Variants of a minibinder against a MarR family repressor

The target was the MarR family 2-MHQ and catechol resistance regulon transcriptional repressor.

Target sequence: MRSEETQAETTGGEKITAAKLWLVLARASASVGTFIERSMGLKGFCLTDFMILEALLHKGPMTISAIGEKVLLASASMTSAIDRLEERKLVHRSLSAEDRRVRLVDLTCDGRRFIEDLFAQHVDDLENISTGISQEERKVLYVALKKIGFAAQAATPPLPGHGGKVT

Starting minibinder sequence: SAAEEELFRLEEQYLEAARRLFRMLKSGNATDEEKRAVRQRMRELRARIKALAESTGLEDMISGL

Predicted starting complex, target first:
């Protein structure tokens, strides 16, 4: 009857259940999220401001509602956030030439340079906390995390009245 | 696919350029012309990434929020 196994505390010698993997992922994500938020706070910007400016940098001019969907903010909160960024002269509003009912938000010239520099710092901050992760480990992580993300997305029921992706 | 591989490669170049820009900003030794050149490269890479993603329907794959 008995089988003797010496349990070694290594990820290579033991089964890692999906529940354990998810817990480690959730803890890592929360820790990195706190790191990012604190780093932005030291520069005088909240995470929301960074997310809005980064979205405009990488996706171009967008409606207020499109930005809100991307950064998961309610419409009223979005107006306040955009007002603050406009007061700082980092963004501006205009009406779309194609449809006057559409309000677009875009970076100013100063805003674009500002978020380019902030994003550059953000990229370096992420590299600095990642120095202990080899390129081989990063490749494995990248593939595995994309698989989990796609599987979760595919398995998630749509919200009532909302079935599409937001960009 | 070939488009997915190209997007991955372009985003790597974009992120490397962003790191270069930050090192210039932190050092304080780079000229305005040198910083402008790196910002221009980042903008050109971003435009290529956006155009490729739009033409191939891969917008969900590009990085950023």
């Amino acid at each position: 009857m008995r089988s003797e196994e010496t349990q070694a505390e290594t990820t290579g010698g033991e089964k890692i259940t999906a529940a354990k993997l998810w817990l480690v992922l959730a803890r890592a994500s929360a820790s990195v999220g706190t790191f990012i938020e604190r780093s932005m706070g030291l520069k005088g910007f909240c995470l929301t401001d960074f997310m809005i400016l980064e979205a405009l940098l990488h996706k171009g001019p967008m409606t207020i509602s499109a930005i809100g969907e991307k950064v998961l903010l309610a419409s009223a909160s979005m107006t306040s956030a955009i007002d603050r960024l406009e007061e700082r002269k980092l963004v501006h509003r205009s009406l779309s030439a194609e449809d006057r009912r559409v309000r677009l938000v875009d970076l100013t010239c100063d805003g674009r340079r500002f978020i380019e520099d902030l994003f550059a710092q953000h990229v370096d901050d992420l590299e600095n906390i990642s120095t202990g992760i080899s390129q081989e480990e990063r490749k494995v992580l990248y593939v595995a995390l994309k698989k989990i993300g796609f599987a979760a997305q595919a398995a998630t029921p749509p919200l009532p009245g909302h079935g599409g992706k937001v960009t | 696919s070939a488009a997915e591989e190209e997007l991955f490669r372009l985003e790597e170049q974009y992120l490397e350029a962003a790191r270069r820009l930050f090192r210039m900003l932190k050092s304080g030794n780079a000229t305005d012309e040198e910083k402008r050149a790196v910002r221009q490269r980042m903008r050109e890479l971003r435009a290529r990434i956006k155009a490729l993603a739009e033409s191939t329907g891969l917008e969900d794959m590009i990085s950023g929020l």

All structures and changes in binding described here came from computational prediction, and none was measured.

The first candidate combined F22K, in the binder's first helix, with R46Q, in its second, and was predicted to be harmless, with no clear gain. K22 lay against target A120, Q121 and D124 as the phenylalanine had, and added a salt bridge to D124. Q46 exchanged the arginine's packing on target H58 for a hydrogen bond to the backbone of target L57. The mutations may each have been neutral or may have offset one another. The starting design remained the parent sequence, the best so far and the basis for the next candidate.

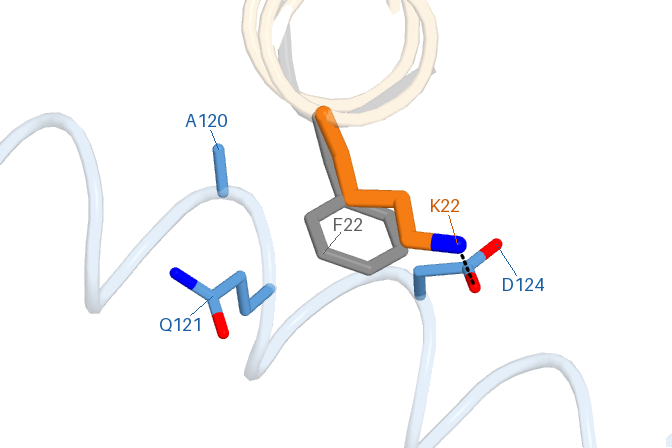
F22K is shown with the old side chain in gray, the new one in orange, and target A120, Q121 and D124 in blue. Each close-up shows one of several predicted models, with close polar atoms joined by dashes; the discussion ignores those that don't recur across predictions.

A18M, in the first helix, was predicted to destabilize the complex severely. The alanine had rested against target F119 and A120, whereas the methionine variant could not be placed on the target with confidence. A methyl group lets helices approach closely, and a longer side chain probably lacked room. The alanine was kept.

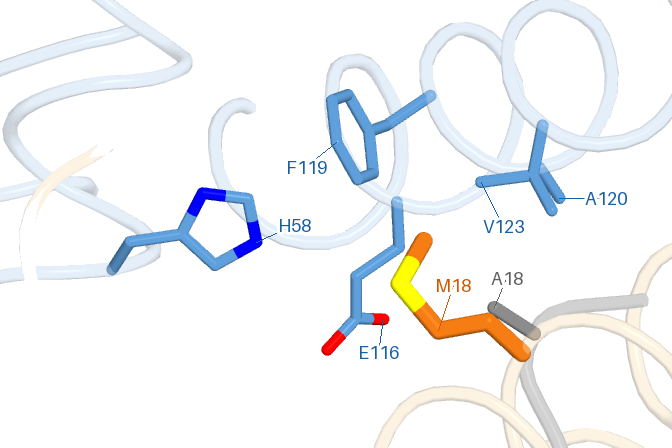
A18M is shown with target H58, E116, F119, A120 and V123.

F22W was predicted to stabilize the complex. Tryptophan covered the same target residues as phenylalanine: A120, Q121 and D124. Nearby, binder L15 gained packing on target V123 and binder R19 on target D124, while binder R43 lost its packing on target E116. The gain may have come from a small adjustment in how the first helix was seated. This candidate became the parent sequence.

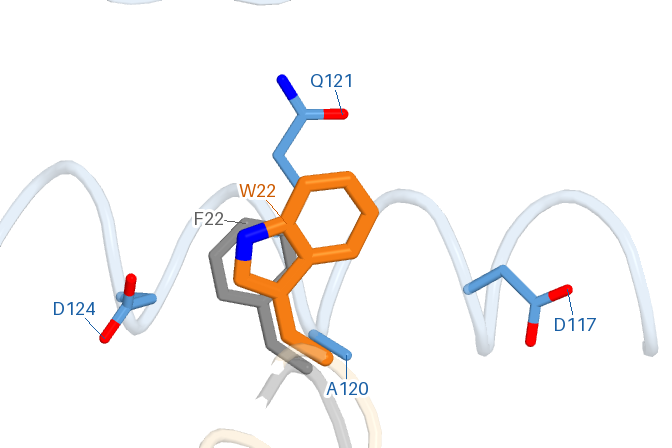
F22W is shown beside target D117, A120, Q121 and D124.

At the same position, W22M was predicted to be very harmful. Methionine still reached target A120, Q121 and D124, and the only contact lost was the packing of binder R19 on D124. That difference hardly explained so large an effect. The parent sequence retained W22.

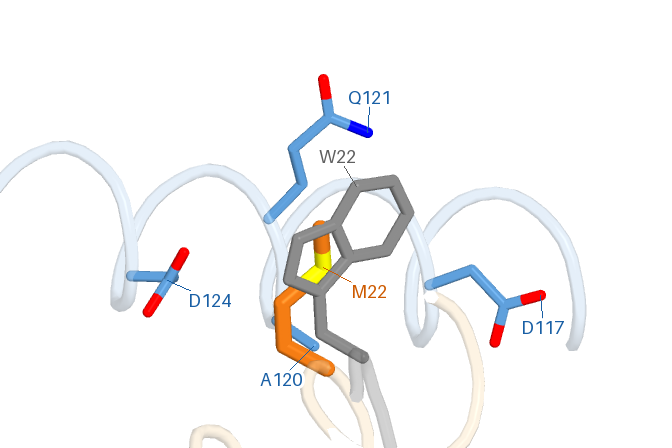
W22M is shown facing target D117, A120, Q121 and D124.

R19W, a turn earlier in the helix, was predicted to destabilize the complex greatly. The arginine had stretched across target V123, D124 and E127, forming a salt bridge with D124. Tryptophan touched the same residues but offered D124 only a neutral hydrogen bond, and binder L15 and A18 both lost contact with V123. This acidic patch likely suited a flexible cation better than a rigid ring, and R19 stayed.

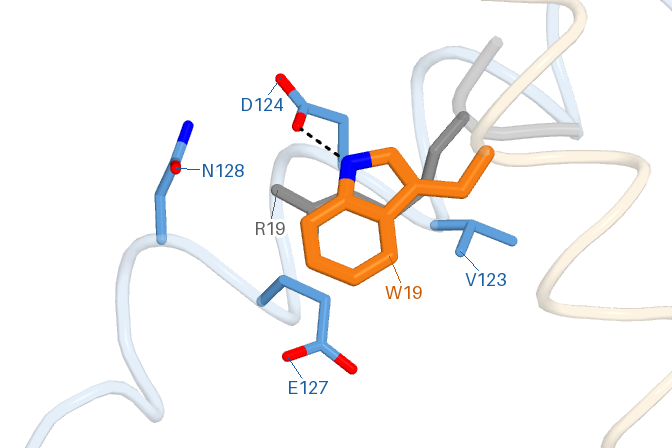
R19W is shown with target V123, D124, E127 and N128.

The next candidate, A18W, was predicted to be highly harmful. In the parent sequence, the alanine was tucked against target F119, A120 and V123. With tryptophan there, no reliable arrangement of the complex emerged. As with methionine, crowding between the helices was the likely cause, and the mutation was dropped.

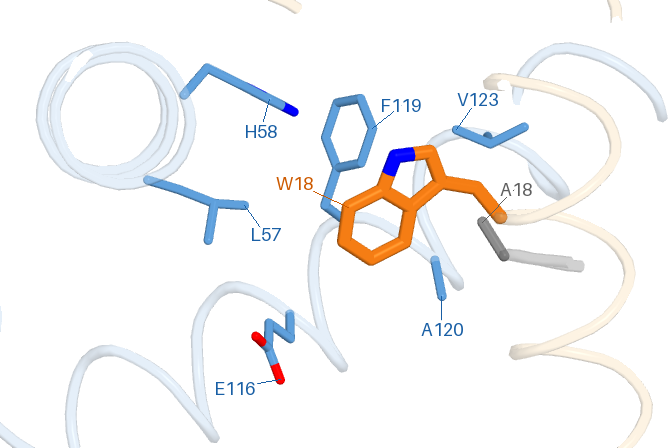
A18W is shown among target L57, H58, E116, F119, A120 and V123.

In the second helix, R39Y was predicted to destabilize the complex strongly. The arginine had formed salt bridges with target E116 and D117, despite lying near the positive charge of target R113. The position of the tyrosine variant was too uncertain for its contacts to be read. Tyrosine cannot replace those ion pairs, which presumably mattered more than any relief of repulsion. R39 was retained.

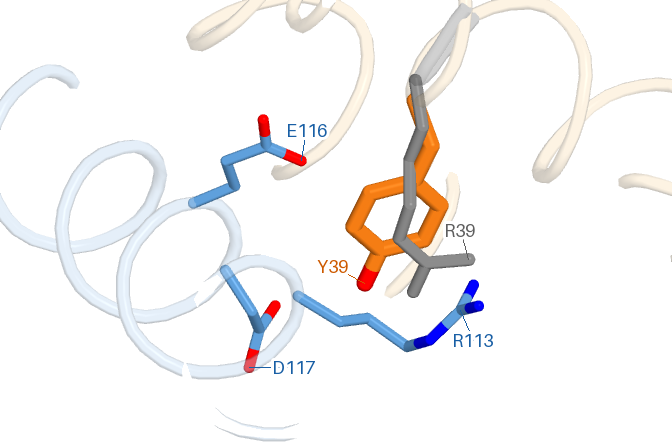
R39Y is shown near target R113, E116 and D117.

Y14L, in the first helix, was predicted to leave the stability of the complex about the same. The tyrosine had hydrogen-bonded to target H58 and leaned on both H58 and F119, while leucine made no lasting contact. Elsewhere, binder R46 moved from target H58 to L57, and binder I62 met H58. Binder F8 left target Y142, and binder R39 lost its salt bridge to target E116. The new contacts may have compensated for the losses. The parent sequence was unchanged.

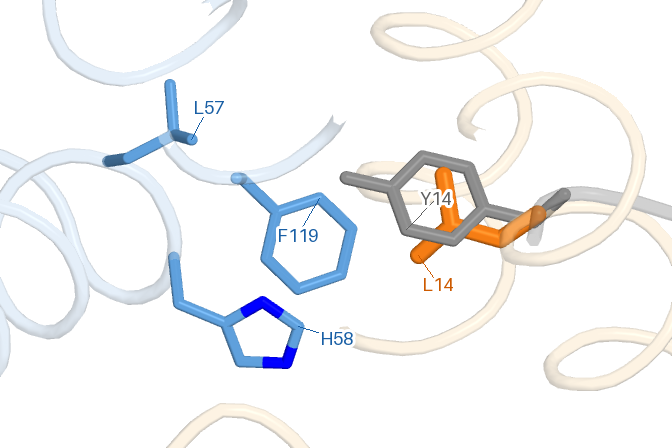
Y14L is shown with target L57, H58 and F119.

The neighboring mutation L15P was predicted to be harmless. Leucine had packed against target F119 and V123, whereas proline only grazed V123. Binder R46 gained contact with target L57 and formed a salt bridge to target E116 as binder R39 lost its own. Proline usually strains a helix, and the contacts did not readily explain its tolerance here. With no gain, it was not carried forward.

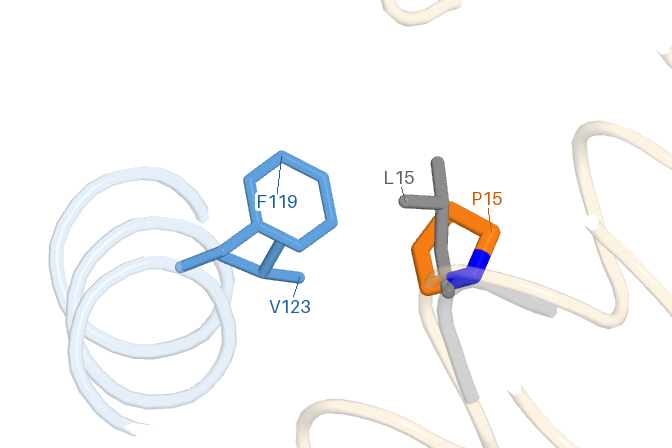
L15P is shown beside target F119 and V123.

W22S was predicted to be helpful. Serine gave up the tryptophan's contact with target Q121 but stayed against A120 and D124, and it formed a hydrogen bond to D124. Binder K26, a turn along the helix, gained a salt bridge to the same aspartate. Binder R39 traded its salt bridge with target E116 for packing and was no longer close to the like charge of target R113. A small polar residue may have allowed enough polar pairing around D124 to make up for the lost ring. This candidate became the parent sequence.

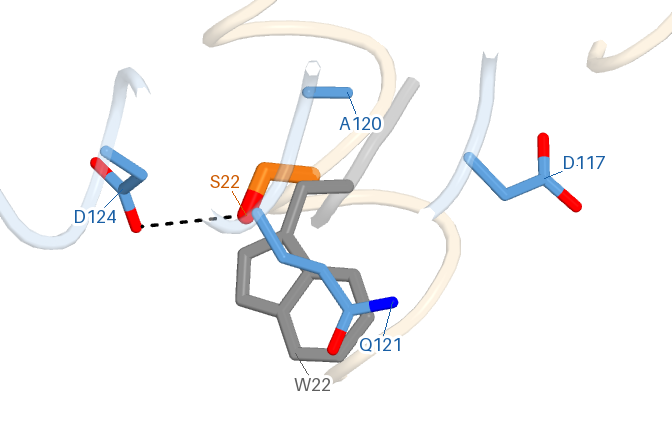
W22S is shown with target D117, A120, Q121 and D124.

Together, Y14T and L15F were predicted to destabilize the complex. Threonine kept none of the tyrosine's contacts with target H58 and F119, while phenylalanine met target F119 and V123 as leucine had. Binder R46 lost both its packing on target H58 and its hydrogen bond to that residue's backbone, shifting to target L57. Binder L65 left F119, and binder R43 gained contact with target R112. A looser hold around H58 was a possible cause, but Y14L had been tolerated, and neither mutation could be blamed alone. Both were discarded.

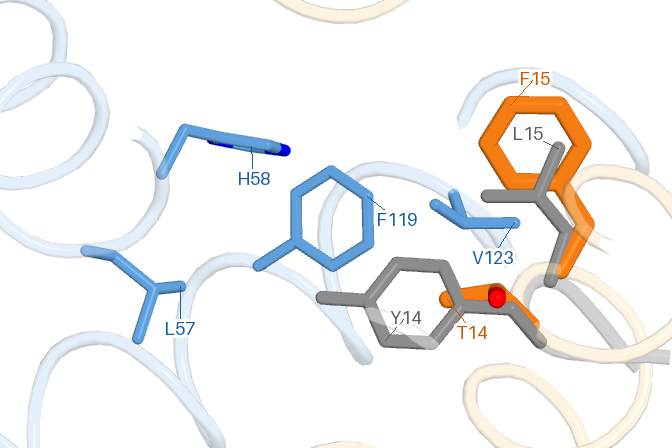
Y14T and L15F are shown with target L57, H58, F119 and V123.

L15R on its own was predicted to be harmful. Arginine kept the leucine's contact with target V123 but not with F119. Binder L65 also lost F119, and binder R46 lost its hydrogen bond to the target H58 backbone, although binder S22 gained contact with target Q121. Since proline had given up F119 without penalty in an earlier parent sequence, the cost may have lain in bringing a charge to a hydrophobic patch. L15 remained.

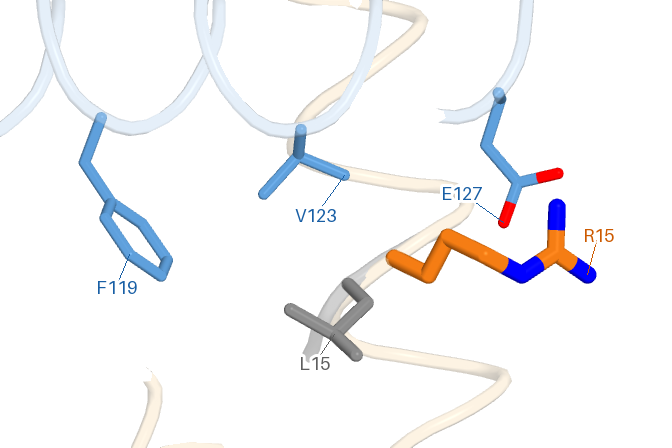
L15R is shown near target F119, V123 and E127.

In the third helix, M61F was predicted to be neutral for the complex. Both methionine and phenylalanine only brushed target Y142 and K146, and no other contact changed. The position seemed too peripheral for an aromatic ring to matter, and the parent sequence stood.

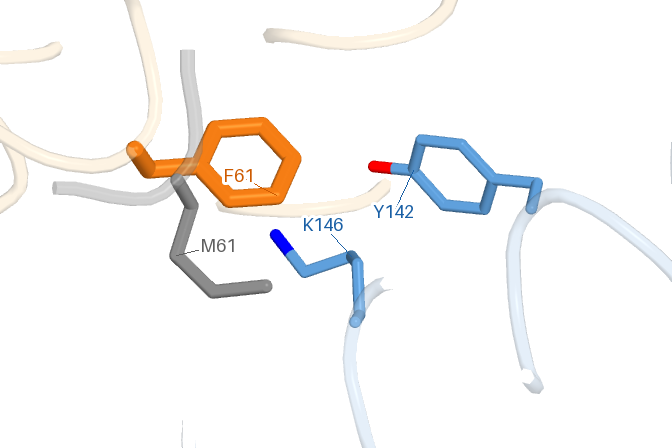
M61F is shown with target Y142 and K146.

S63Q, in the same helix, was predicted neither to stabilize nor to destabilize the complex. Despite its greater reach, glutamine made only glancing contact with target K59, as serine had. Binder L65 lost its packing on target F119 at no apparent cost, suggesting that this contact contributed little. The mutation was not adopted.

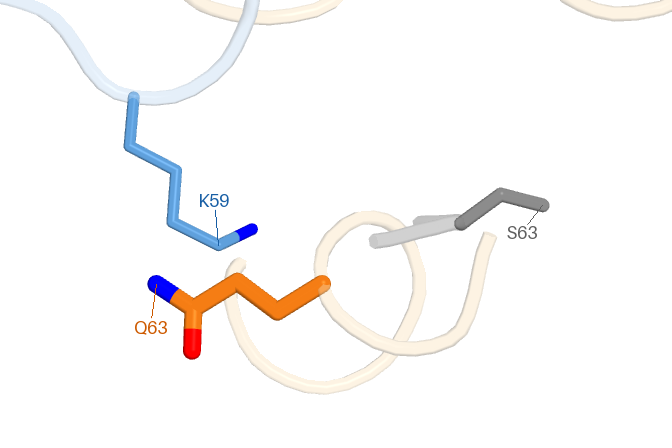
S63Q is shown beside target K59, with the old binder superimposed on the new pose.

The next candidate paired R36E with R46W, both in the second helix, and was predicted to stabilize the complex. R36 had made no steady contact, whereas E36 lightly touched target R113, an opposite charge. W46 preserved the arginine's packing on target H58 and its hydrogen bond to the H58 backbone, while removing a positive charge from beside target K59. Binder L65 again lost contact with target F119. Either mutation could have improved the match of charges, and their contributions were not separated. Both passed into the parent sequence.

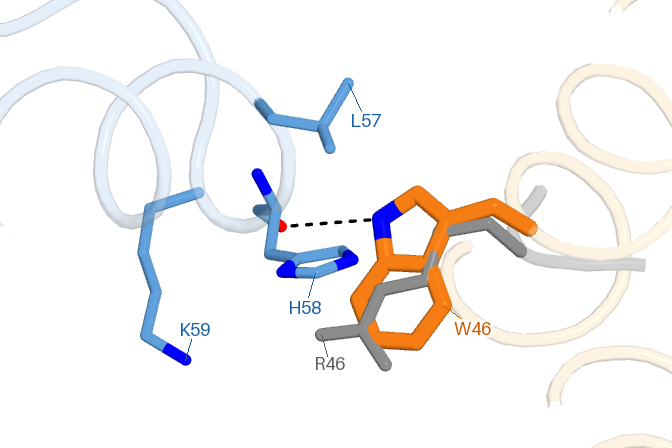
R46W is shown with target L57, H58 and K59.

Back in the first helix, L21R was predicted to be harmful. Leucine had rested on target A120. Arginine kept that contact, packed against target E116 and formed salt bridges with E116 and D117, and binder R39 also gained a salt bridge to E116. The added contacts did not account for the outcome. One possibility was that confining a charged group between the helices cost more in lost hydration than the ion pairs returned. Leucine was kept.

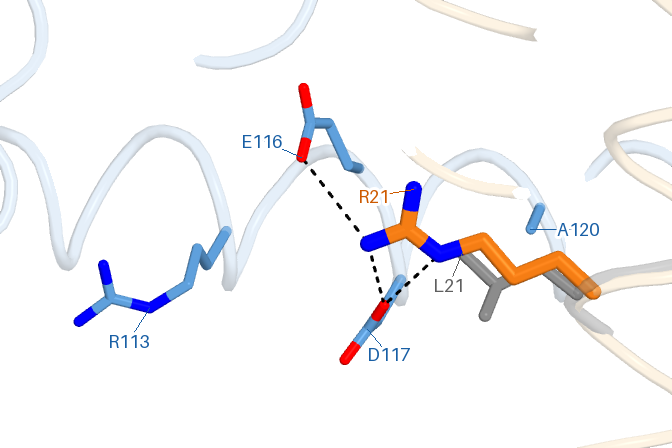
L21R is shown among target R113, E116, D117 and A120.

S22W, which returned tryptophan to this position, was predicted to be harmless but no improvement. Both side chains lay against target A120, Q121 and D124. Tryptophan gave up the serine's hydrogen bond to D124, and binder K26 lost its salt bridge there, while binder D60 gained a backbone hydrogen bond with target K146. Serine's earlier advantage did not recur, so it may have depended on the rest of the sequence. S22 stayed.

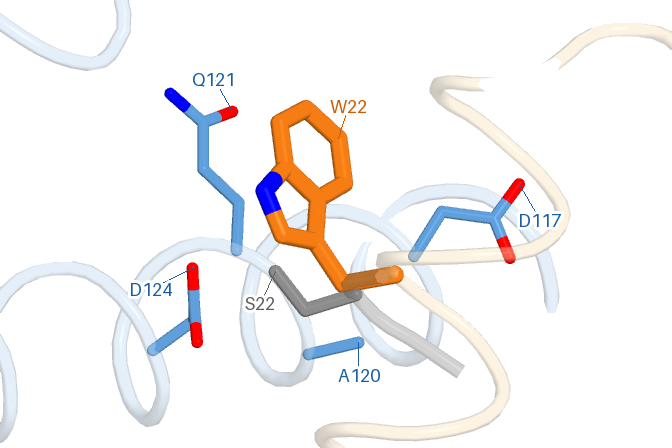
S22W is shown facing target D117, A120, Q121 and D124.

A18Y combined with W46K was predicted to destabilize the complex severely. Tyrosine touched target F119 as well as the alanine's partner, A120, but binder Y14 lost its packing on F119 and binder L15 lost target V123. K46 still lay against target H58, though its hydrogen bond went to the backbone of L57 instead, and binder M42 gained contact with target E116. A bulky residue wedging the helices apart would fit the other results at position 18, but lysine also restored a positive charge near target K59, so the loss could not be assigned to either alone. Neither was kept.

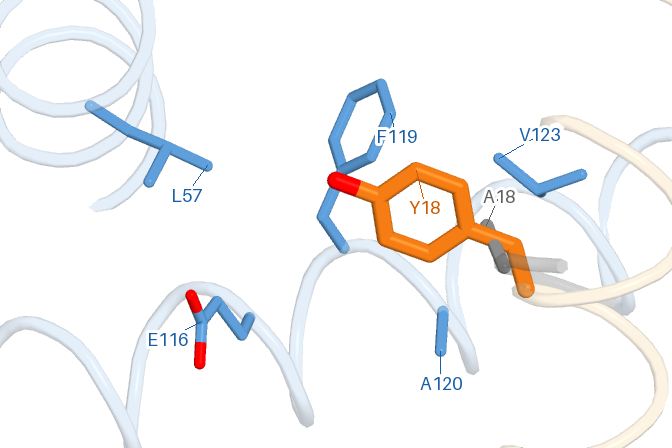
A18Y is shown with target L57, E116, F119, A120 and V123.

The best design overall was the candidate that introduced R36E and R46W, which differed from the start by F22S, R36E and R46W. It was predicted to form a far more stable complex than the starting design, and its interface was modelled with confidence.

Final minibinder sequence: SAAEEELFRLEEQYLEAARRLSRMLKSGNATDEEKEAVRQRMRELWARIKALAESTGLEDMISGL

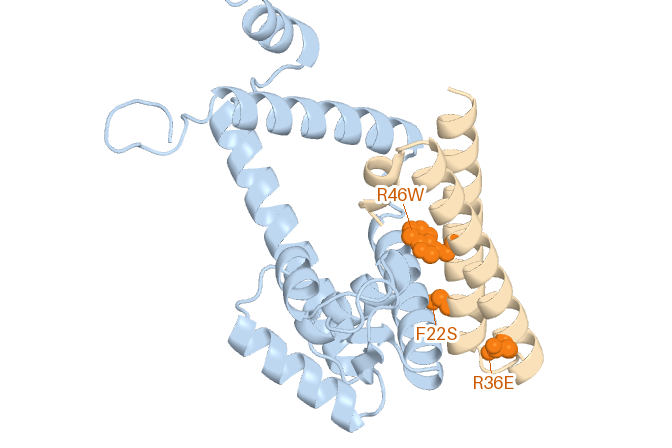
The whole final complex is shown with the target in pale blue, the binder in pale orange, and the side chains that differ from the start as orange spheres.

For this target, the predictions favored a binder helix laid closely along the target helix that runs through E116 to E127, with nonpolar side chains at the center of the contact. Binder A18 needed to stay small against target A120, as every candidate with a larger residue there fared far worse. Leucine suited binder position 15, facing target F119 and V123, and position 21, facing A120. Arginine was disfavored at both, even where it added salt bridges.

Around that center, the predictions favored complementary charges and hydrogen bond donors. Binder R19 and R39 paired with target D124 and D117, respectively, and neither tolerated the aromatic replacement tried. In the final model, binder K26 and R43 added salt bridges along the same acidic surface and binder L25 lay against D117, though none of these was varied. Binder position 22 followed no simple size rule: serine and tryptophan both served well, while methionine did poorly.

Near target H58, the favored arrangement had binder Y14 and W46 each packing and hydrogen-bonding, although leucine was tolerated at position 14. Replacing the arginines at binder positions 36 and 46, near target R113 and K59, with glutamate and tryptophan was favored as a pair, whereas the mutations in the third helix made little difference. The changes to avoid, on these predictions, were bulk at binder position 18, positive charge in the nonpolar center, and loss of the arginines at binder positions 19 and 39.